The surface the binder covered was a patchwork of strands, loops and helix, with greasy side chains lying among charged ones. It belonged to a nuclear transport factor 2 family protein from Ensifer aridi. The structures and every change in binding described here were predicted by computation, and none was confirmed by measurement.

The target sequence was: MAIGRLAIGKARIRNLEIDNLTVRNIPGEGSFDHDAGGRSDVAMTTADVAQGYVSLCRRGEFDEAMARFFSADHVRFEPLDVREPPIEMHGMEGIRQGSREFAEQHEIHDVEVDGPFVGGMRFAVGFSIDATFTPTGRRATIRKLDVYTVQGGAIVRSEVYYSAPPLSAR

The starting binder, 71 residues long, was: MEKITIEEALEELEEFLKEYKKKNGGKKNEDILRYAYIFYYFQLAESDDDDDEFDDDDVDKLFDVYRKYLR

Backbone model:
């Protein structure tokens, strides 16, 4: 334990030093402590959030991705048609309910995740969802582009754009 | 992927929306109605790539079926 290393003097940079120092930025290490106050004092960058979110999505851990990165007051916008105002889902209750309802009506066979594509305080992610609509047995791939806004190390806003191929060669 | 005609898409979507609304005492869950419309939109888009051209009027017909049951 501490008893020894100093002996050591090693290589630590401390922590402490490194620190820790400023590191602290502390970087490093001190050893980097993700659970303690150090992380709560420094918000994750947009790129950090994007990478963490997409990593969970690629493992199929979508509920965990939202639980970990969405703010409690997150707002989701889904502009469905220019003739209608965007659909808005406020807070996590509505989003989770929507996810359950989608899963009730669909059998999901595969989800592909593209990105993240980071810019400023936002990042974009592409999703391709191969699903069967269980009431009729039809199967299609739903494609969407989600744009996320990051503030204070959390995703506070998402915008969903369903992106179908052109419906004819015009 | 599976192909669908505009006539099949309109009929299948409307039958689902009508039965859902009847079973649930009118309208209850706009998310379920919306997800059904989105699904059939993508079904049409995938069918358009291979054989038939679906134009903006066909898309408008699909959206109009959805709107009829939205409120």
């Amino acid at each position: 334990m501490a008893i020894g290393r100093l002996a050591i003097g090693k290589a630590r940079i401390r922590n402490l030093e490194i620190d820790n120092l400023t590191v602290r930025n502390i970087p490093g290490e001190g050893s980097f402590d993700h659970d303690a106050g150090g992380r709560s004092d420094v918000a994750m960058t947009t790129a950090d959030v994007a990478q963490g979110y997409v990593s969970l999505c690629r493992r199929g851990e979508f509920d965990e991705a939202m639980a970990r990165f969405f703010s409690a007051d997150h707002v989701r916008f889904e502009p469905l048609d220019v003739r209608e105002p965007p659909i808005e889902m406020h807070g996590m209750e509505g989003i989770r309910q929507g996810s359950r309802e989608f899963a009730e009506q669909h059998e999901i066979h595969d989800v592909e995740v593209d990105g993240p594509f980071v810019g400023g305080m936002r990042f974009a992610v592409g999703f391709s969802i191969d699903a069967t609509f269980t009431p009729t047995g039809r199967r299609a791939t739903i494609r969407k582009l989600d744009v996320y806004t990051v503030q204070g190390g959390a995703i506070v806003r998402s915008e969903v754009y369903y992106s179908a191929p052109p419906l004819s060669a015009r | 992927m599976e192909k669908i005609t505009i006539e099949e898409a309109l009929e299948e979507l409307e039958e689902f929306l009508k039965e859902y609304k009847k079973k649930n005492g009118g309208k209850k869950n706009e998310d379920i109605l919306r997800y059904a419309y989105i699904f059939y939109y993508f079904q049409l888009a995938e069918s358009d790539d291979d054989d038939d051209e679906f134009d903006d009027d066909d898309v408008d017909k699909l959206f109009d079926v959805y709107r009829k049951y939205l409120r």

The binder's second helix ran across the target, from Gly98 and Glu101 toward Ala164 and Pro165. Its first helix lay by the target's Phe133 and Arg138, and its third by the loop carrying Arg83 and Glu84. Each design was built on the current lead, initially this sequence, and compared with it.

Modelling Asn29→Asp/Asp31→Tyr suggested better binding. Asp31, on the binder's second helix, had held a negative charge near the target's Glu101. Tyrosine removed that charge and spread against Ile87, Met89, Gln97, Gly98 and Glu101. In the preceding loop, Asp29 gave up the asparagine's hydrogen bond to Glu101. Trading repulsion for packing was the likelier source of the gain, though the replacements were not tested separately. Both were carried forward.

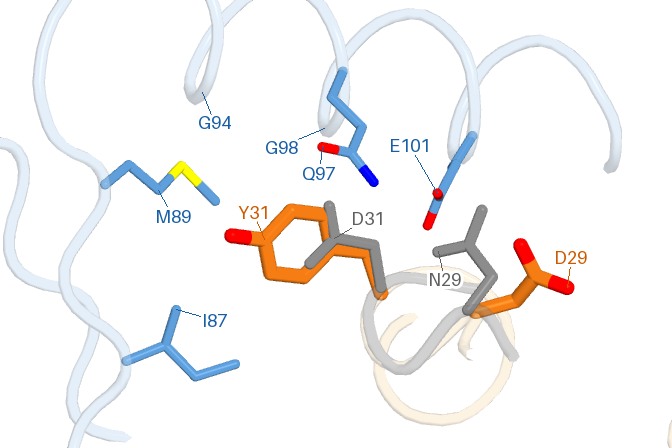
Asp31→Tyr and Asn29→Asp by the target's Ile87, Met89, Gly98 and Glu101, with old side chains gray, new ones orange and target residues blue. Only one of the repeated predictions is pictured each time, with dashes for its possible hydrogen bonds; some don't hold up in repeat predictions, and the text doesn't count them.

Tyr35→Asn came out as probably tighter than the current lead. The tyrosine, one turn further along the helix, had rested on the target's Phe102, whereas asparagine only grazed Phe102, His106 and Tyr162. Meanwhile the binder's Tyr31 gained a hydrogen bond to the target's Glu78, and its Arg34 one to the backbone of Pro79, though some contacts elsewhere lapsed. A smaller residue may have let the helix settle more comfortably. Asn35 was kept.

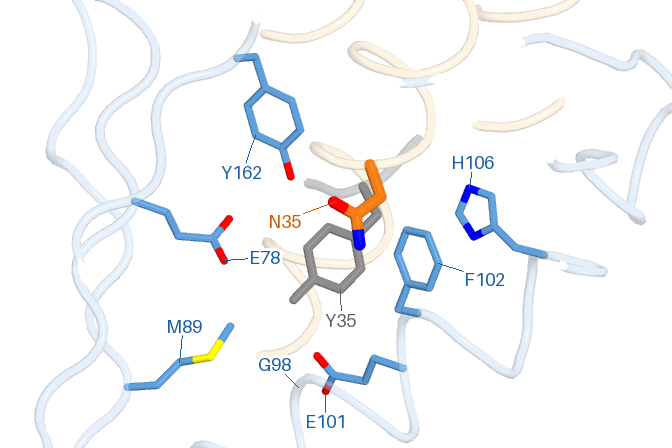
Tyr35→Asn by the target's Phe102, His106 and Tyr162.

In the Glu46→Gln variant, the binder's predicted hold was essentially unchanged. Near the end of the second helix, both residues hydrogen-bonded to the backbone of the target's Thr141, while the packing shifted from Ala140 to Thr141. That bond apparently needed no charge. The lead retained Glu46.

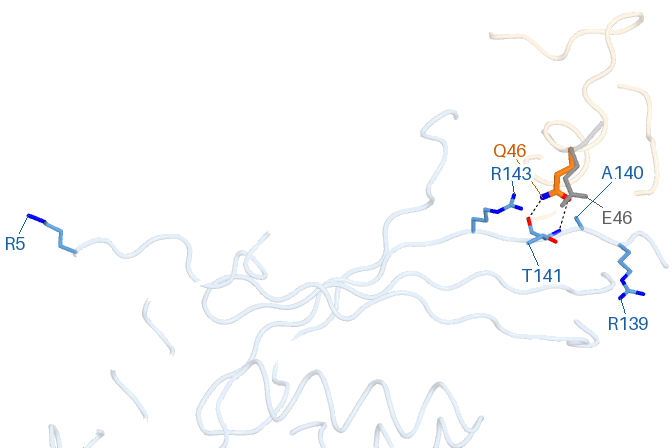
Glu46→Gln by the target's Ala140 and Thr141.

Given Asp60→Gln/Phe63→Thr, the model expected much the same binding. On the binder's third helix, Gln60 lost the salt bridge to the target's Arg83. Phe63 had covered Leu80, Asp81, Arg83 and Glu84, while threonine reached only Val82. The binder's Tyr37 and Arg67 also picked up Val82, so this target loop seemed to accept more than one arrangement. Neither replacement was adopted.

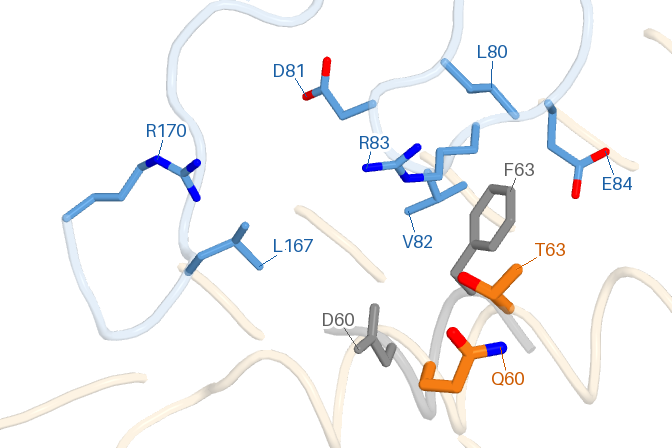
Phe63→Thr and Asp60→Gln by the target's loop from Leu80 to Glu84.

The calculation for Ile4→Glu/Arg71→Ile pointed to poorer binding. Ile4, in the binder's opening loop, had leaned on the target's Arg138, and glutamate made no lasting contact despite its complementary charge. Position 71, at the binder's tail, stayed off the target either way. Lost packing against the arginine may have mattered, but the pair left the cause uncertain, and the lead stood.

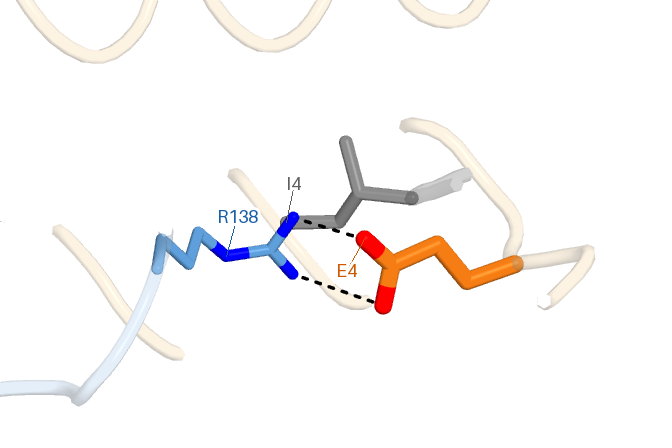
Ile4→Glu by the target's Arg138, with the old binder laid onto the new pose.

Phe16→His/Phe39→Asp was flagged as probably far looser than the current lead. Phe16, on the binder's first helix, had packed against the target's Phe133 and Pro135. Phe39, midway along the second, had met Phe133 too, along with Arg138, Arg139 and Ala140. The variant could not be placed reliably, so its contacts were unknown. Putting polar groups in place of both rings plausibly dismantled a shared hydrophobic cluster. It was discarded.

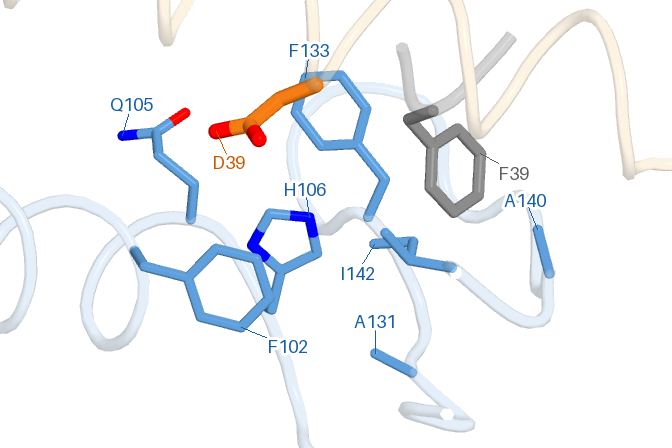
Phe39→Asp by the target's Phe133, Ala140 and Ile142.

With Tyr41→Arg/Leu70→Met, the computed grip stayed about level. Tyr41, on the binder's second helix, had touched the target's Ala164 and Pro165 and hydrogen-bonded to the Ala164 backbone; arginine kept just the Pro165 contact. On the third helix, Met70 let go of the target's Glu84, which gained a hydrogen bond from the binder's Tyr66. These contacts looked replaceable, and the lead did not change.

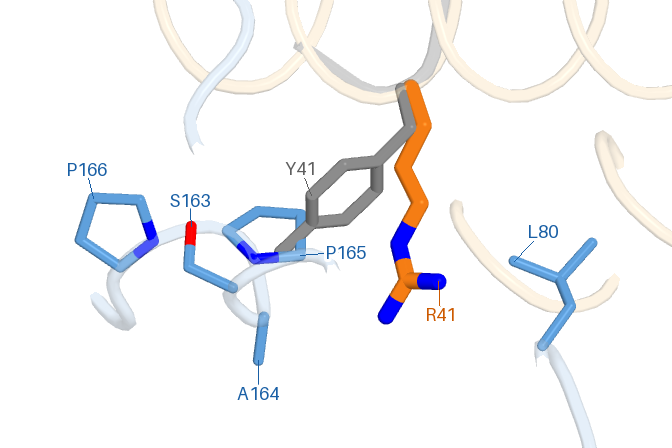
Tyr41→Arg by the target's Ala164 and Pro165.

For Asn35→Trp/Asp56→Ile, the model anticipated greatly diminished binding. Tryptophan pressed against the target's Gly98, Glu101 and Phe102, where asparagine had made only glancing contacts. On the binder's third helix, Ile56 surrendered a salt bridge to the target's Arg170 and merely brushed Ser168. Either could have hurt, but since asparagine had also beaten tyrosine, crowding at position 35 was a reasonable inference. Both were dropped.

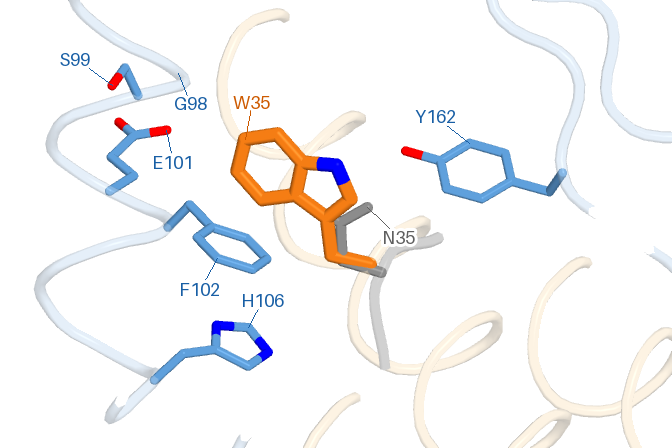
Asn35→Trp by the target's Gly98, Glu101 and Phe102.

Evaluating Glu12→Asn/Tyr31→Glu suggested much poorer binding. Glu12, on the binder's first helix, had formed a salt bridge with the target's Arg138. Tyr31 had hydrogen-bonded to Glu78 and lain against Ile87, Met89 and Gly98. No trustworthy pose emerged, but the pair removed a favorable charge at one site and returned an acid to a greasy, acid-flanked patch at another. The lead kept its residues.

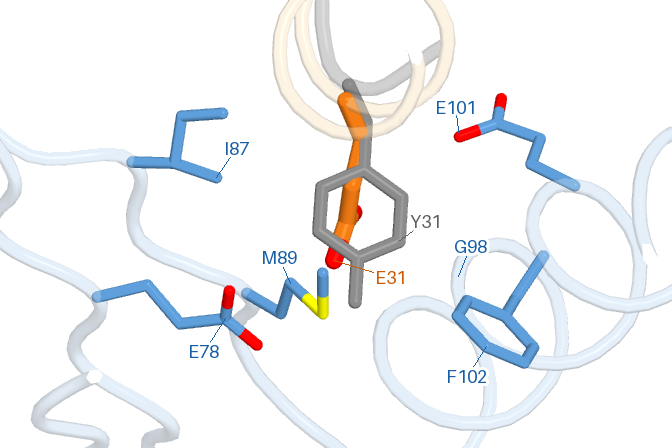
Tyr31→Glu by the target's Glu78, Ile87, Met89 and Gly98, with the variant laid onto the earlier design's pose.

Arg67→Glu was probably indistinguishable from the current lead in predicted binding. On the binder's third helix, arginine had formed a salt bridge with the target's Glu84 while sitting near the like-charged Arg83. Glutamate only skimmed Arg83. Losing an attraction and a repulsion together may have evened out. Arg67 stayed.

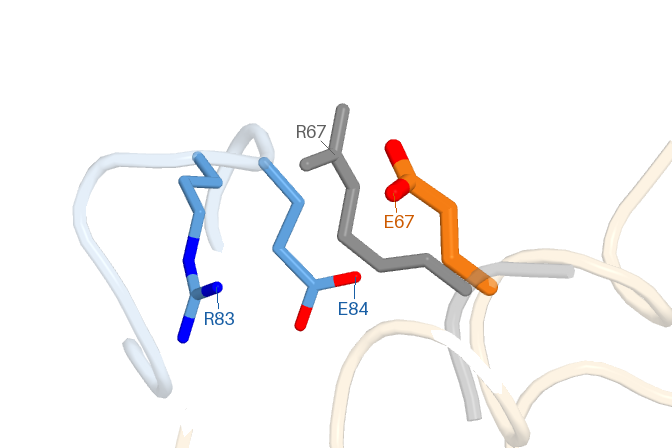
Arg67→Glu by the target's Arg83 and Glu84.

The Asp49→Glu variant held the target about as firmly in the model. Neither acid made a stable contact from the loop after the binder's second helix, so a slightly longer side chain with the same charge presumably had little to alter. It was not kept.

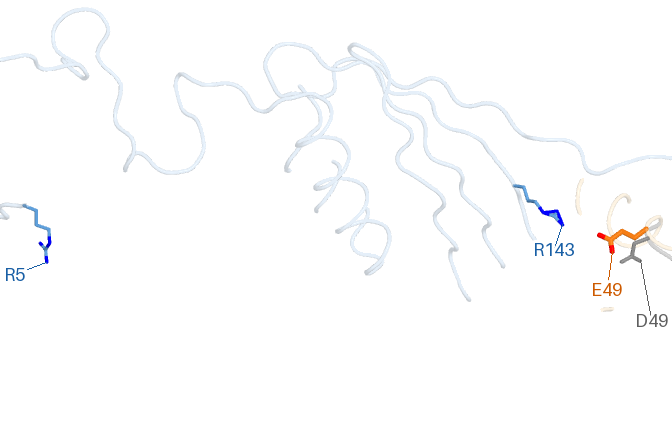
Asp49→Glu with the target's Arg5 and Arg143.

Given Phe16→Tyr/Gln43→Leu, the expectation was improved binding. Tyr16 preserved the ring's packing on the target's Phe133 and Pro135 and added a hydrogen bond to Gln105. On the binder's second helix, Leu43 kept the glutamine's contact with the target's Arg138 and extended to Ala140, a good chemical match for a methyl group and an arginine's hydrocarbon stem. Either or both could have helped, even as the binder's Arg34 lost its salt bridge to the target's Glu78. This became the current lead.

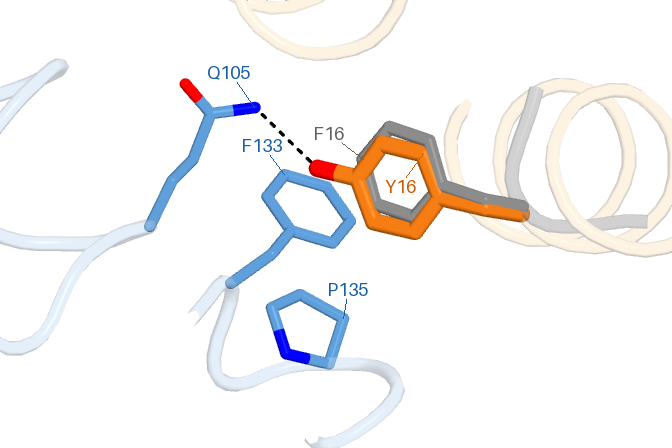
Phe16→Tyr by the target's Gln105, Phe133 and Pro135.

Modelling Ile32→Val/Asp60→Glu indicated unchanged binding. On the binder's second helix, valine reproduced the isoleucine's packing on the target's Glu101 and Gln105, and the backbone hydrogen bond to Gln105 survived. Glu60 likewise maintained the salt bridge to the target's Arg83. Both replacements conserved the local chemistry, and neither was taken up.

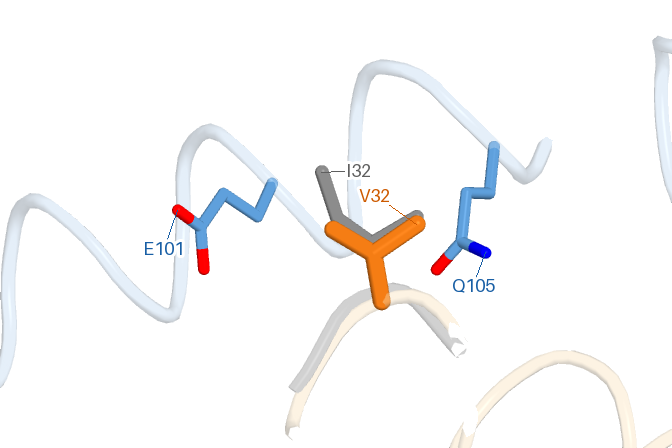
Ile32→Val by the target's Glu101 and Gln105.

Phe42→Lys/Phe63→Tyr registered as probably looser than the current lead. Phe42, on the binder's second helix, had nestled between the target's Thr141 to Arg143 and Tyr162 to Pro165. Lysine exchanged all that packing for a hydrogen bond to Ser163. Tyr63 still touched the target's Asp81 and Arg83, though no longer Glu84. Since even threonine had been tolerated at 63 in an earlier pair, losing Phe42 was the more plausible cause. The design was set aside.

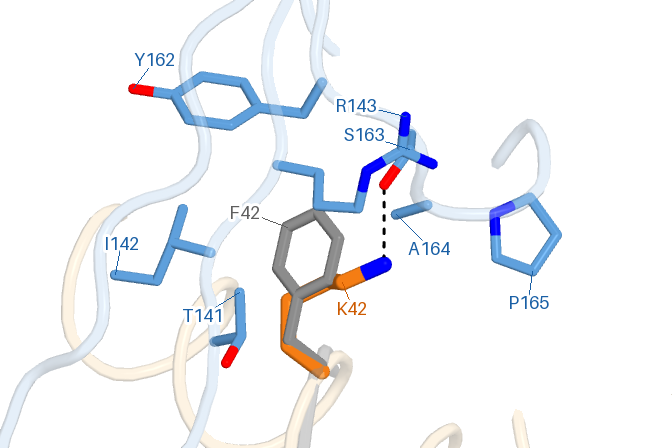
Phe42→Lys by the target's Ile142, Arg143, Tyr162 and Ser163.

In the Glu30→Asp/Asp55→Leu variant, the predicted hold was much weaker. Glu30, at the start of the binder's second helix, had rested on the target's Ile87, and Asp55, in the loop before the third, had scarcely reached Leu167. The variant had no dependable pose, and such modest contacts did not explain so large a loss. Aspartates often cap the start of a helix, so removing Asp55 might have disturbed the binder's own fold. The lead remained.

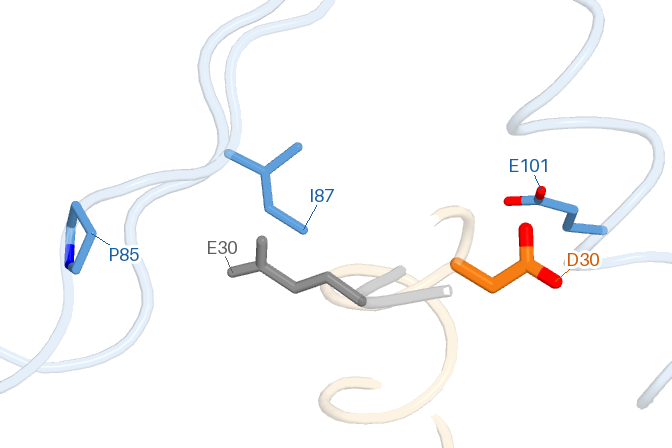
Glu30→Asp by the target's Pro85 and Ile87, with the variant laid onto the earlier design's pose.

With Phe39→Asp alone, the model expected diminished binding. Aspartate still touched the target's Phe133 and found a hydrogen bond to His106, but lost the ring's contacts with Arg138, Arg139, Ala140 and Ile142. The new bond apparently could not pay for a charge in a largely nonpolar site. This isolated the value of Phe39, although the loss was milder than when His16 came with it on an earlier lead. Phe39 was retained.

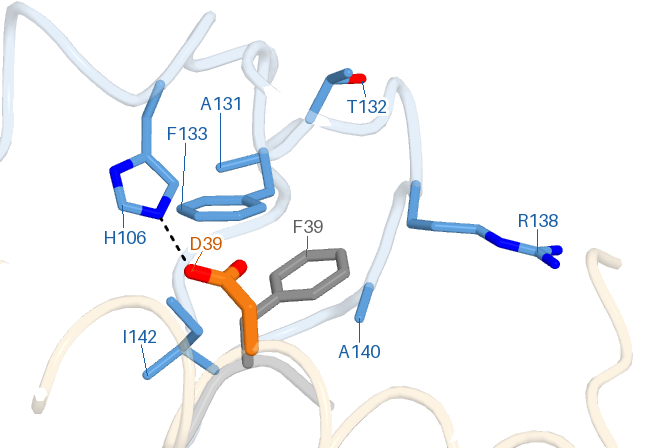
Phe39→Asp by the target's His106, Phe133, Ala140 and Ile142.

The prediction for Tyr31→Trp/Leu43→Thr was poorer binding. Tryptophan kept the hydrogen bond to the target's Glu78 and the packing on Ile87, Met89 and Gly98, and also reached Phe102. However, the binder's Ile32 and Asn35 lost their hydrogen bonds to the target's Gln105. Thr43 left the target's Arg138 and hardly met Ala140. The larger ring may have nudged the helix, or threonine may have covered too little surface. Neither was carried forward.

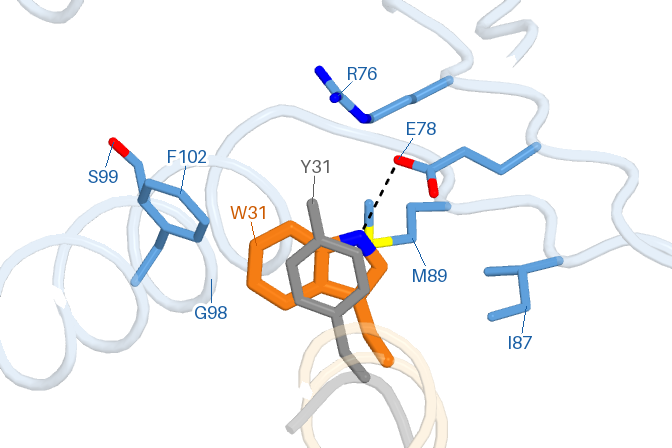
Tyr31→Trp by the target's Glu78, Ile87, Met89 and Phe102.

The best design overall therefore carried Phe16→Tyr/Asn29→Asp/Asp31→Tyr/Tyr35→Asn/Gln43→Leu. It had a confidently modelled interface and was predicted to bind far better than the starting binder.

Its sequence was: MEKITIEEALEELEEYLKEYKKKNGGKKDEYILRNAYIFYYFLLAESDDDDDEFDDDDVDKLFDVYRKYLR

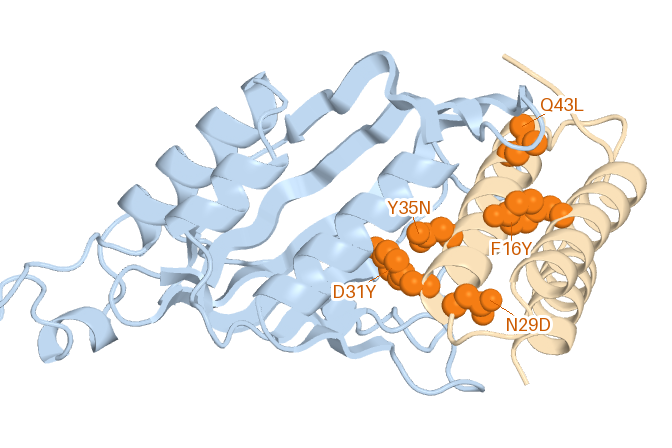
The whole final complex, with the target pale blue, the binder pale orange and the side chains that differ from the start as orange spheres.

The predictions favored a binder whose second helix laid aromatic rings on the target's nonpolar patches: Tyr31 on Ile87 and Met89 with a hydrogen bond to Glu78, Phe39 against Phe133 and Ile142, and Phe42 between Ile142 and Tyr162. They also favored a small polar residue at binder position 35, where asparagine ended up hydrogen-bonded to the target's Gln105. Around that core, the best design had Tyr16 joining the target's Phe133 and Gln105, and Ile4, Leu43 and the acidic Glu12 attending to the target's Arg138. Only binder positions 35 and 39 among these were tested alone, so the other preferences were less certain.

Binder positions 46, 49, 60, 63 and 67 appeared forgiving, with little to gain from the replacements tried. What the predictions advised against was an acid at binder position 31 or 39, lysine in place of Phe42, and a bulky ring at 35.